The target was the mRNA interferase YafQ, with this sequence: MRTIDRSSAFKRDYKREAKGRYRATLDNDLKPVLVALATDQPLDARYRDHDLSGDWAGYRECHIKPDLLLIYRKSDADTLRLARLGSHSELFG

The starting binder was a nanobody, numbered sequentially along its chain: QLQLVESGGGLVQAGGSMRLSCAASRNTIDYQVGWHRQAPGKQRELVAKILGEATNYADSVKGRFTISRDNTKNTVYLQMNSLKVEDTAVYYCAATYLVTQEEYWGQGTQVTVSS

Modelled complex:
């Protein structure tokens, strides 16, 4: 299983979201995704997990909620890097 | 706050078996839980860890030790078989909250393997 490594941007994103509109459900929604990713299990189709391109080439995103995105990368065999957490407009707008 | 209490340590003859328990104050499904050990004069080392159904072991204990979890009892176990004198150490249970990576540690239980 992989060690979770959080970027500085992710830590700021998480702190923002933990105080925002999703604060009551954020941890519960993140947990199953992080378990699956850290243990190399497939994500349920509802998470719409897919590769990113362009400036984010090599990263993937999945939908924690319809408009709450996790950007992540499996940097090596032993690491899960959490890069960003936020709405589409916050991350791409 | 998560509290962890280890039990089951003691004296055992080489070749024997022992089971350690790590009782948690609540469900640990959202935590990576691990057993660590520290022998006299040595650095603390990871022995085994569990997250979901996935497990991982140090090379020195593979095939001899098994980590498991009983979610109905909020308890993580370490089954230690074919014990060696080199397994003598204080064994610590540790849990890392998956979302924040915050760590919680027990106080440890002594395991002594005699020849």
């Amino acid at each position: 299983m992989r060690t979770i490594d959080r970027s500085s941007a992710f830590k700021r994103d998480y702190k923002r979201e933990a105080k925002g509109r999703y604060r009551a459900t954020l941890d519960n929604d993140l947990k199953p995704v992080l378990v699956a990713l850290a243990t190399d299990q497939p994500l349920d189709a509802r998470y719409r997990d897919h590769d990113l391109s362009g400036d984010w080439a090599g990263y993937r995103e999945c939908h924690i909620k319809p408009d709450l995105l996790l950007i992540y990368r499996k940097s090596d065999a032993d690491t899960l890097r959490l890069a960003r957490l936020g709405s589409h407009s916050e991350l791409f707008g | 706050q998560l509290q962890l209490v280890e039990s089951g340590g003691g004296l055992v003859q080489a070749g024997g078996s022992m089971r350690l328990s790590c009782a948690a104050s609540r469900n640990t499904i959202d935590y990576q839980v691990g057993w660590h050990r520290q022998a006299p004069g040595k650095q603390r080392e990871l022995v085994a860890k569990i997250l979901g159904e996935a497990t991982n072991y140090a090379d020195s204990v593979k095939g001899r030790f098994t980590i498991s979890r009983d979610n109905t009892k909020n308890t993580v176990y370490l089954q230690m078989n074919s014990l060696k004198v080199e397994d003598t150490a204080v064994y610590y249970c540790a849990a890392t909250y998956l979302v924040t990576q915050e760590e919680y540690w027990g106080q440890g239980t002594q395991v002594t393997v005699s020849s």

All structures and binding effects described here were predicted by computation rather than measured.

The first trial changed K to L at position 49, in the binder's CDR2. For this variant, the predicted binding affinity declined relative to the starting design, which remained the parent. Both side chains lay against M1, the target's N-terminal residue, so the contacts did not explain the loss. Leucine is shorter than lysine, branched and uncharged, and any of these differences could have mattered.

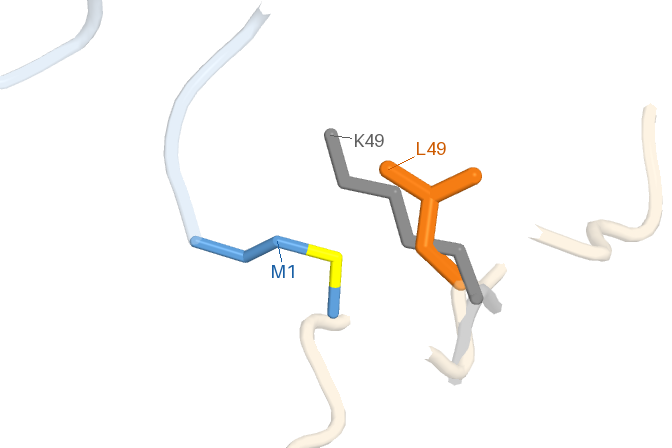
K to L at binder position 49 beside target M1, with the old side chain in gray, the new one in orange and the target in blue. These views use one predicted model apiece and draw its polar contacts as dashes; the text counts only contacts that most of the models share.

The second trial changed Q to M at position 101, in CDR3. Against the target, this variant was predicted to perform far worse than the parent. Methionine met the same target strand residues as glutamine, I4 and R6. The unchanged contacts left the cause open, although a polar amide may have been a better neighbor for the charged R6 than a thioether was.

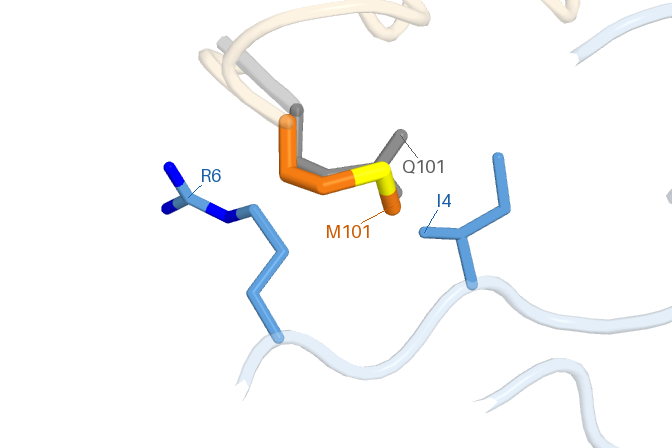
Q to M at binder position 101, with target I4 and R6.

The third trial examined L to V at position 98, also in CDR3, and the prediction was enhanced binding. Leucine had rested against target I4 on the strand and L34 and V35 on a helix. Valine kept I4 and V35 but gave up L34, and the neighboring binder residue V99 lost its contact with target D27. A smaller hydrophobic side chain probably fitted between strand and helix with less strain. This variant became the parent.

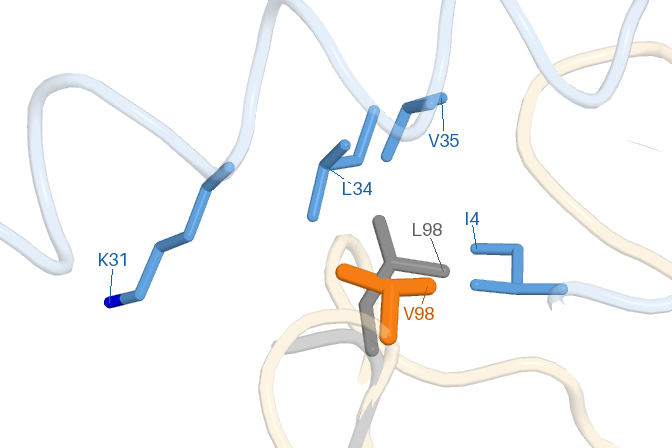
L to V at binder position 98, with target I4, K31, L34 and V35.

Next came G to N at position 52, in CDR2. Predicted binding by this variant resembled that of the parent. Glycine had only grazed target V35, whereas asparagine settled against it. A polar amide has little to offer a hydrophobic side chain, which may be why the closer contact brought no benefit. G52 was retained.

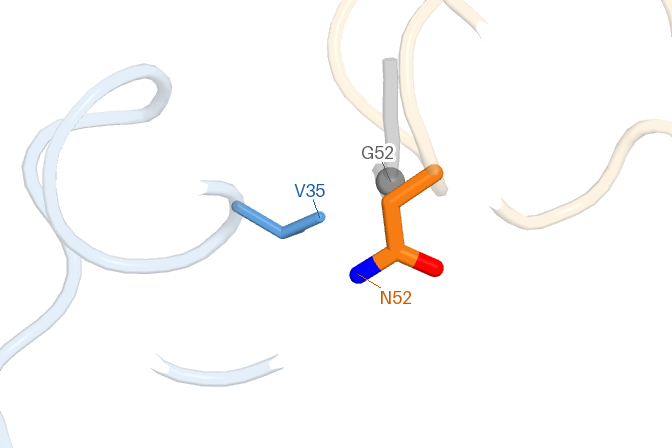
G to N at binder position 52, with target V35.

For the variant with L to S at position 51, binding was expected to be far weaker than the parent's. This CDR2 leucine had spanned target M1 and the helix residues V35 and T39, but serine reached only M1. Binder Q32 gained a hydrogen bond to the backbone of target R2, which evidently did not compensate. The small, polar serine probably left a largely nonpolar patch uncovered.

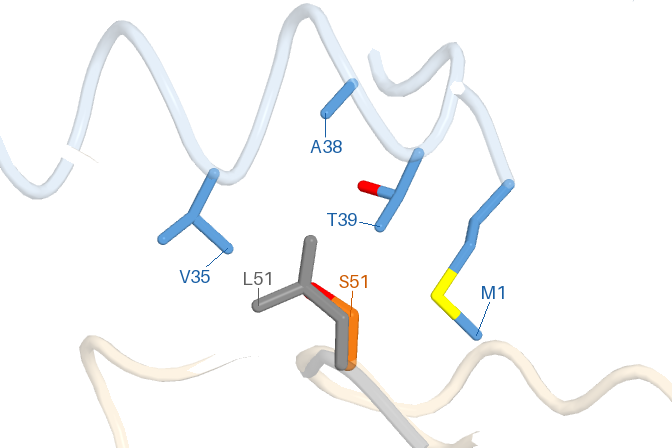
L to S at binder position 51, with target M1, V35, A38 and T39.

The sixth trial changed G to T at position 52, and the computed affinity held steady. Threonine made only glancing contact with target V35 and T39, while binder A54 lost its contact with target M1. Together with the asparagine result, this suggested that position 52 had room for a modest side chain but gained little from one. The parent was unchanged.

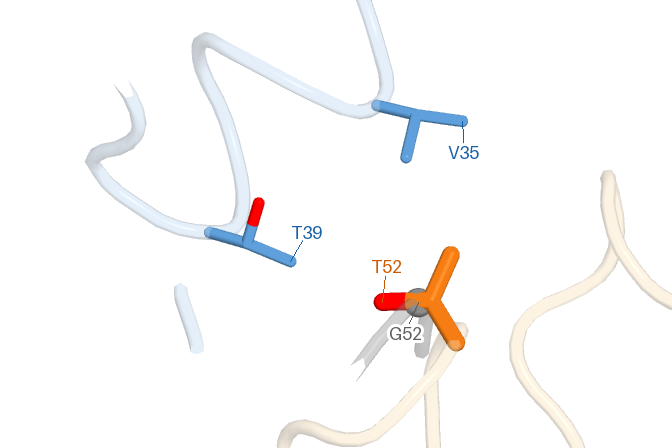
G to T at binder position 52, with target V35 and T39.

The seventh trial changed N to L at position 56, in CDR2. Against the target, the modelled variant performed on par with the parent. Asparagine had formed a hydrogen bond to the backbone of target M1. The leucine side chain could form no such bond and merely brushed M1, so the bond appeared to contribute little, perhaps because water could replace it. N56 stayed.

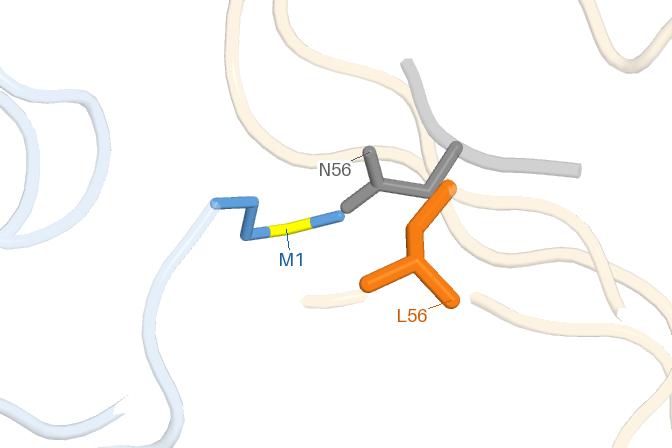
N to L at binder position 56, with target M1.

The eighth trial examined V to W at position 98, and the prediction was greatly reduced binding. Valine had nestled against target I4 and V35, but the tryptophan variant could not be placed reliably on the target, so its contacts could not be interpreted. Since valine had also outperformed leucine, the simplest inference was that the site was too tight for a bulky indole ring.

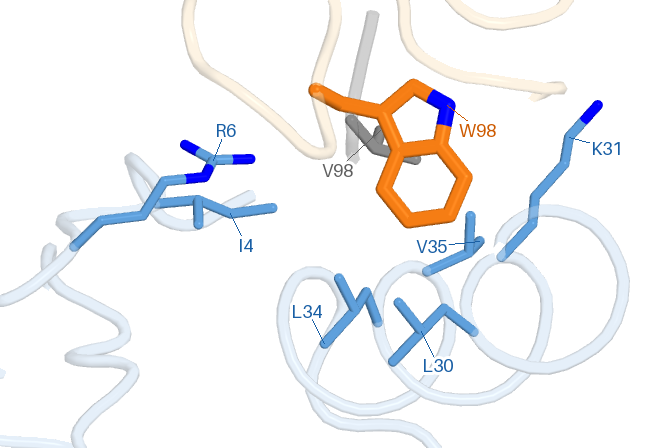
V to W at binder position 98, with target I4, R6, L30, K31, L34 and V35.

The ninth trial changed N to W at position 56. Computed binding by this variant resembled that of the parent, which was kept. The hydrogen bond to the backbone of target M1 again disappeared, and the ring only skimmed that residue. A position that accepted asparagine, leucine and tryptophan alike probably lay at the rim of the interface, with open solvent beside it.

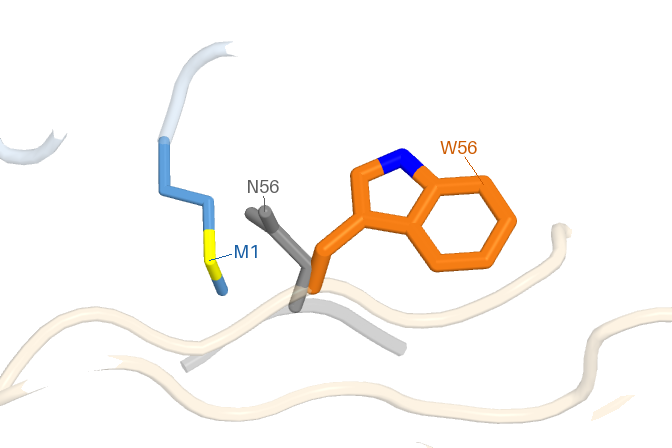
N to W at binder position 56, with target M1.

For the variant with Y to R at position 97, in CDR3, binding was expected to be on par with the parent's. Tyrosine had donated a hydrogen bond to target D27 and leaned against K31. Arginine instead formed a salt bridge with D27, while binder N56 and V99 gained contacts with target M1 and D27, respectively. The attraction to D27 may have been offset by the cost of desolvating a charge or by the loss of the ring against K31. Y97 was retained.

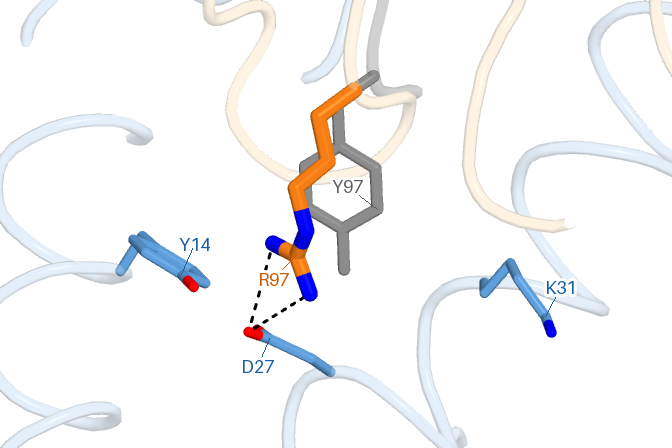
Y to R at binder position 97, with target Y14, D27 and K31.

The eleventh trial changed T to S at position 100, in CDR3, and the predicted affinity held steady. Removing the methyl group cost the contact with target Y14 but preserved the backbone hydrogen bond to target R6. Whatever this position contributed therefore seemed to depend little on that methyl group. The parent kept T100.

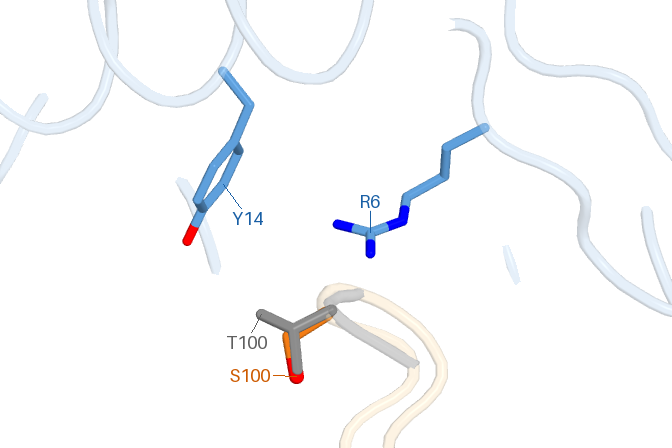
T to S at binder position 100, with target R6 and Y14.

The twelfth trial changed V to A at position 99. Against the target, this variant was predicted to perform far worse than the parent. Valine had sat among the target helix residues Y14, L30 and K31, whereas alanine made only faint contact with Y14, D27, K31 and L34. Binder V98 picked up a contact with K31, but the missing methyl groups probably left a hydrophobic hollow underfilled. Trimming a side chain had thus given opposite results at the adjacent positions 98 and 99.

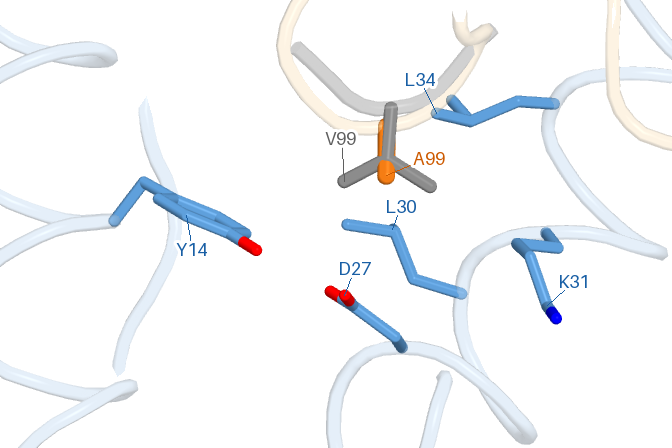
V to A at binder position 99, with target Y14, D27, L30, K31 and L34.

The thirteenth trial examined K to M at position 49, and the prediction was essentially unchanged binding. Methionine lay against target M1, as lysine and leucine had. Because it is also uncharged, loss of charge alone was unlikely to account for the earlier decline with leucine. The position seemed instead to prefer a long, flexible, unbranched side chain. K49 was kept.

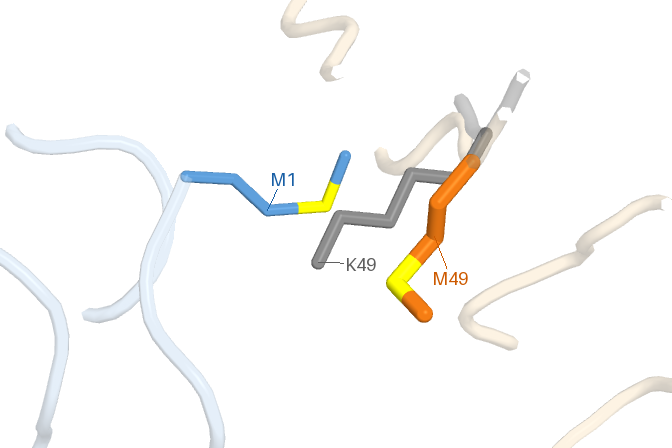
K to M at binder position 49, with target M1.

Next came Q to T at position 32, in CDR1. Predicted binding by this variant surpassed that of the parent. Glutamine had pressed against target M1, whereas the shorter threonine scarcely reached it, so no new contact explained the gain. Threonine may have eased crowding around M1, or avoided the cost of immobilizing a long polar side chain. The variant, carrying both T32 and V98, became the parent.

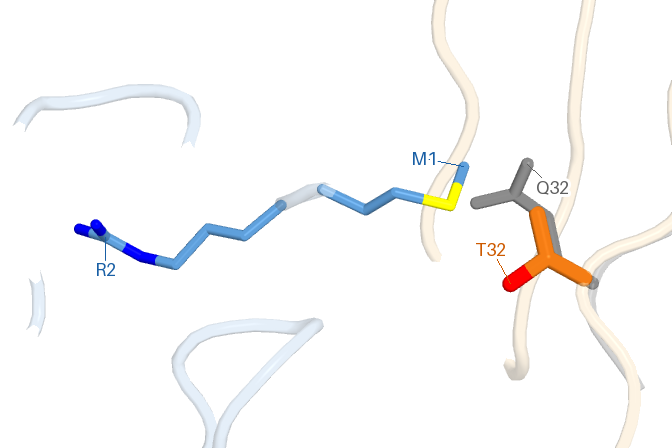
Q to T at binder position 32, with target M1 and R2.

For the variant with L to F at position 51, binding was expected to be far weaker than the parent's. Phenylalanine met the same target residues as leucine, M1, V35 and T39, but the surrounding interface shifted. Binder T32 gained contact with M1, while A54 lost target T39, and V98 lost target I4 and L34, both of which it touched in this parent. The rigid ring may have wedged the surfaces apart. With serine also disfavored, position 51 appeared to need a hydrophobic side chain of about leucine's size.

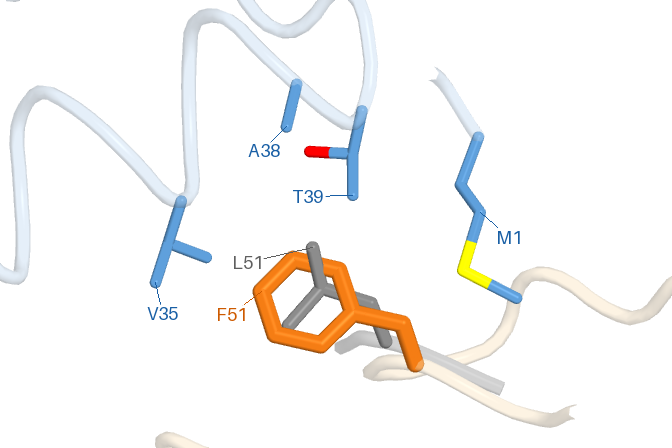
L to F at binder position 51, with target M1, V35, A38 and T39.

The sixteenth trial changed Q to W at position 101, and the computed affinity declined sharply. Tryptophan kept target R6 but left I4 and extended to K11, Y14 and K15. Binder V98 also lost I4, although it gained a backbone hydrogen bond to R6, and V99 gained contact with target D27. Withdrawal from I4 may have contributed, but methionine had kept that contact and still fared poorly. A preference for glutamine's polar amide would fit both results.

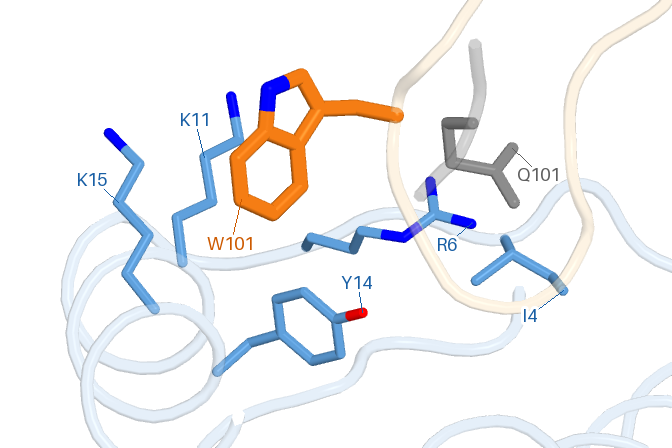
Q to W at binder position 101, with target I4, R6, K11, Y14 and K15.

The seventeenth trial changed D to Y at position 30, in CDR1. Against the target, the modelled variant performed better than the parent. Aspartate had touched target K31 and formed a salt bridge with it. Tyrosine gave up the bridge but lay along the helix across K31, P32 and V35, while binder V98 gained a contact with K31 and Y97 lost one. Exposed salt bridges often contribute little, and the ring probably gained more by covering nonpolar surface. This variant became the parent.

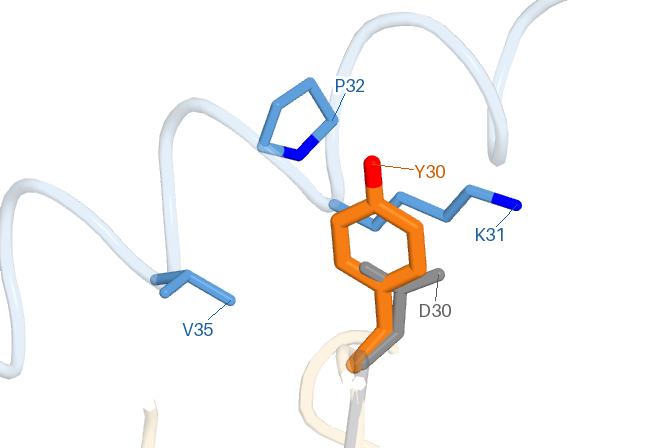
D to Y at binder position 30, with target K31, P32 and V35.

The eighteenth trial examined Y to F at position 30, and the prediction was no appreciable change in binding. Phenylalanine covered target K31, P32 and V35 just as tyrosine had. This suggested that the aromatic ring supplied the benefit and that the hydroxyl group was dispensable. Y30 was retained.

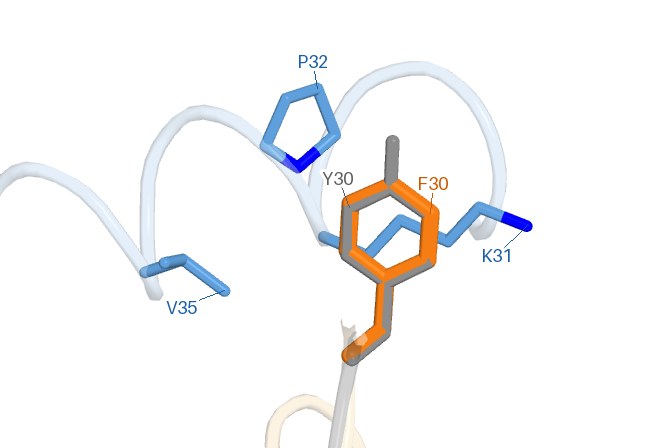
Y to F at binder position 30, with target K31, P32 and V35.

The best design of the series combined D to Y at position 30, Q to T at position 32 and L to V at position 98. It was predicted to bind far better than the starting design, and its interface was modelled with confidence.

Its sequence was: QLQLVESGGGLVQAGGSMRLSCAASRNTIYYTVGWHRQAPGKQRELVAKILGEATNYADSVKGRFTISRDNTKNTVYLQMNSLKVEDTAVYYCAATYVVTQEEYWGQGTQVTVSS

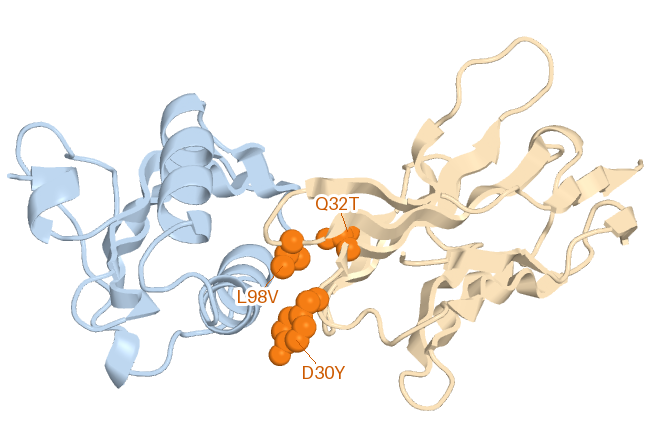
The whole final complex, with the target in pale blue, the binder in pale orange and the side chains that differ from the start as orange spheres.

Taken together, the predictions favored a binder that covered the nonpolar surface of the YafQ helices and the neighboring strand with closely fitted side chains. In CDR3, they favored a compact valine at position 98 against target I4 and V35, another valine at 99 against Y14, L30 and K31, and glutamine at 101 beside I4 and R6. Elsewhere in the binder, they favored leucine at 51 across target M1, V35 and T39, and an aromatic ring at 30 along K31, P32 and V35. Near target M1, they preferred the short threonine at binder position 32 and a long, unbranched side chain at 49.

Binder positions 52, 56, 97 and 100 tolerated the substitutions tried without gaining from them. The predictions disfavored aromatic bulk at 51 and 98, very small side chains at 51 and 99, hydrophobic replacements at 101 and leucine at 49. On this target, they rewarded a side chain's fit to its site more consistently than the addition of contacts.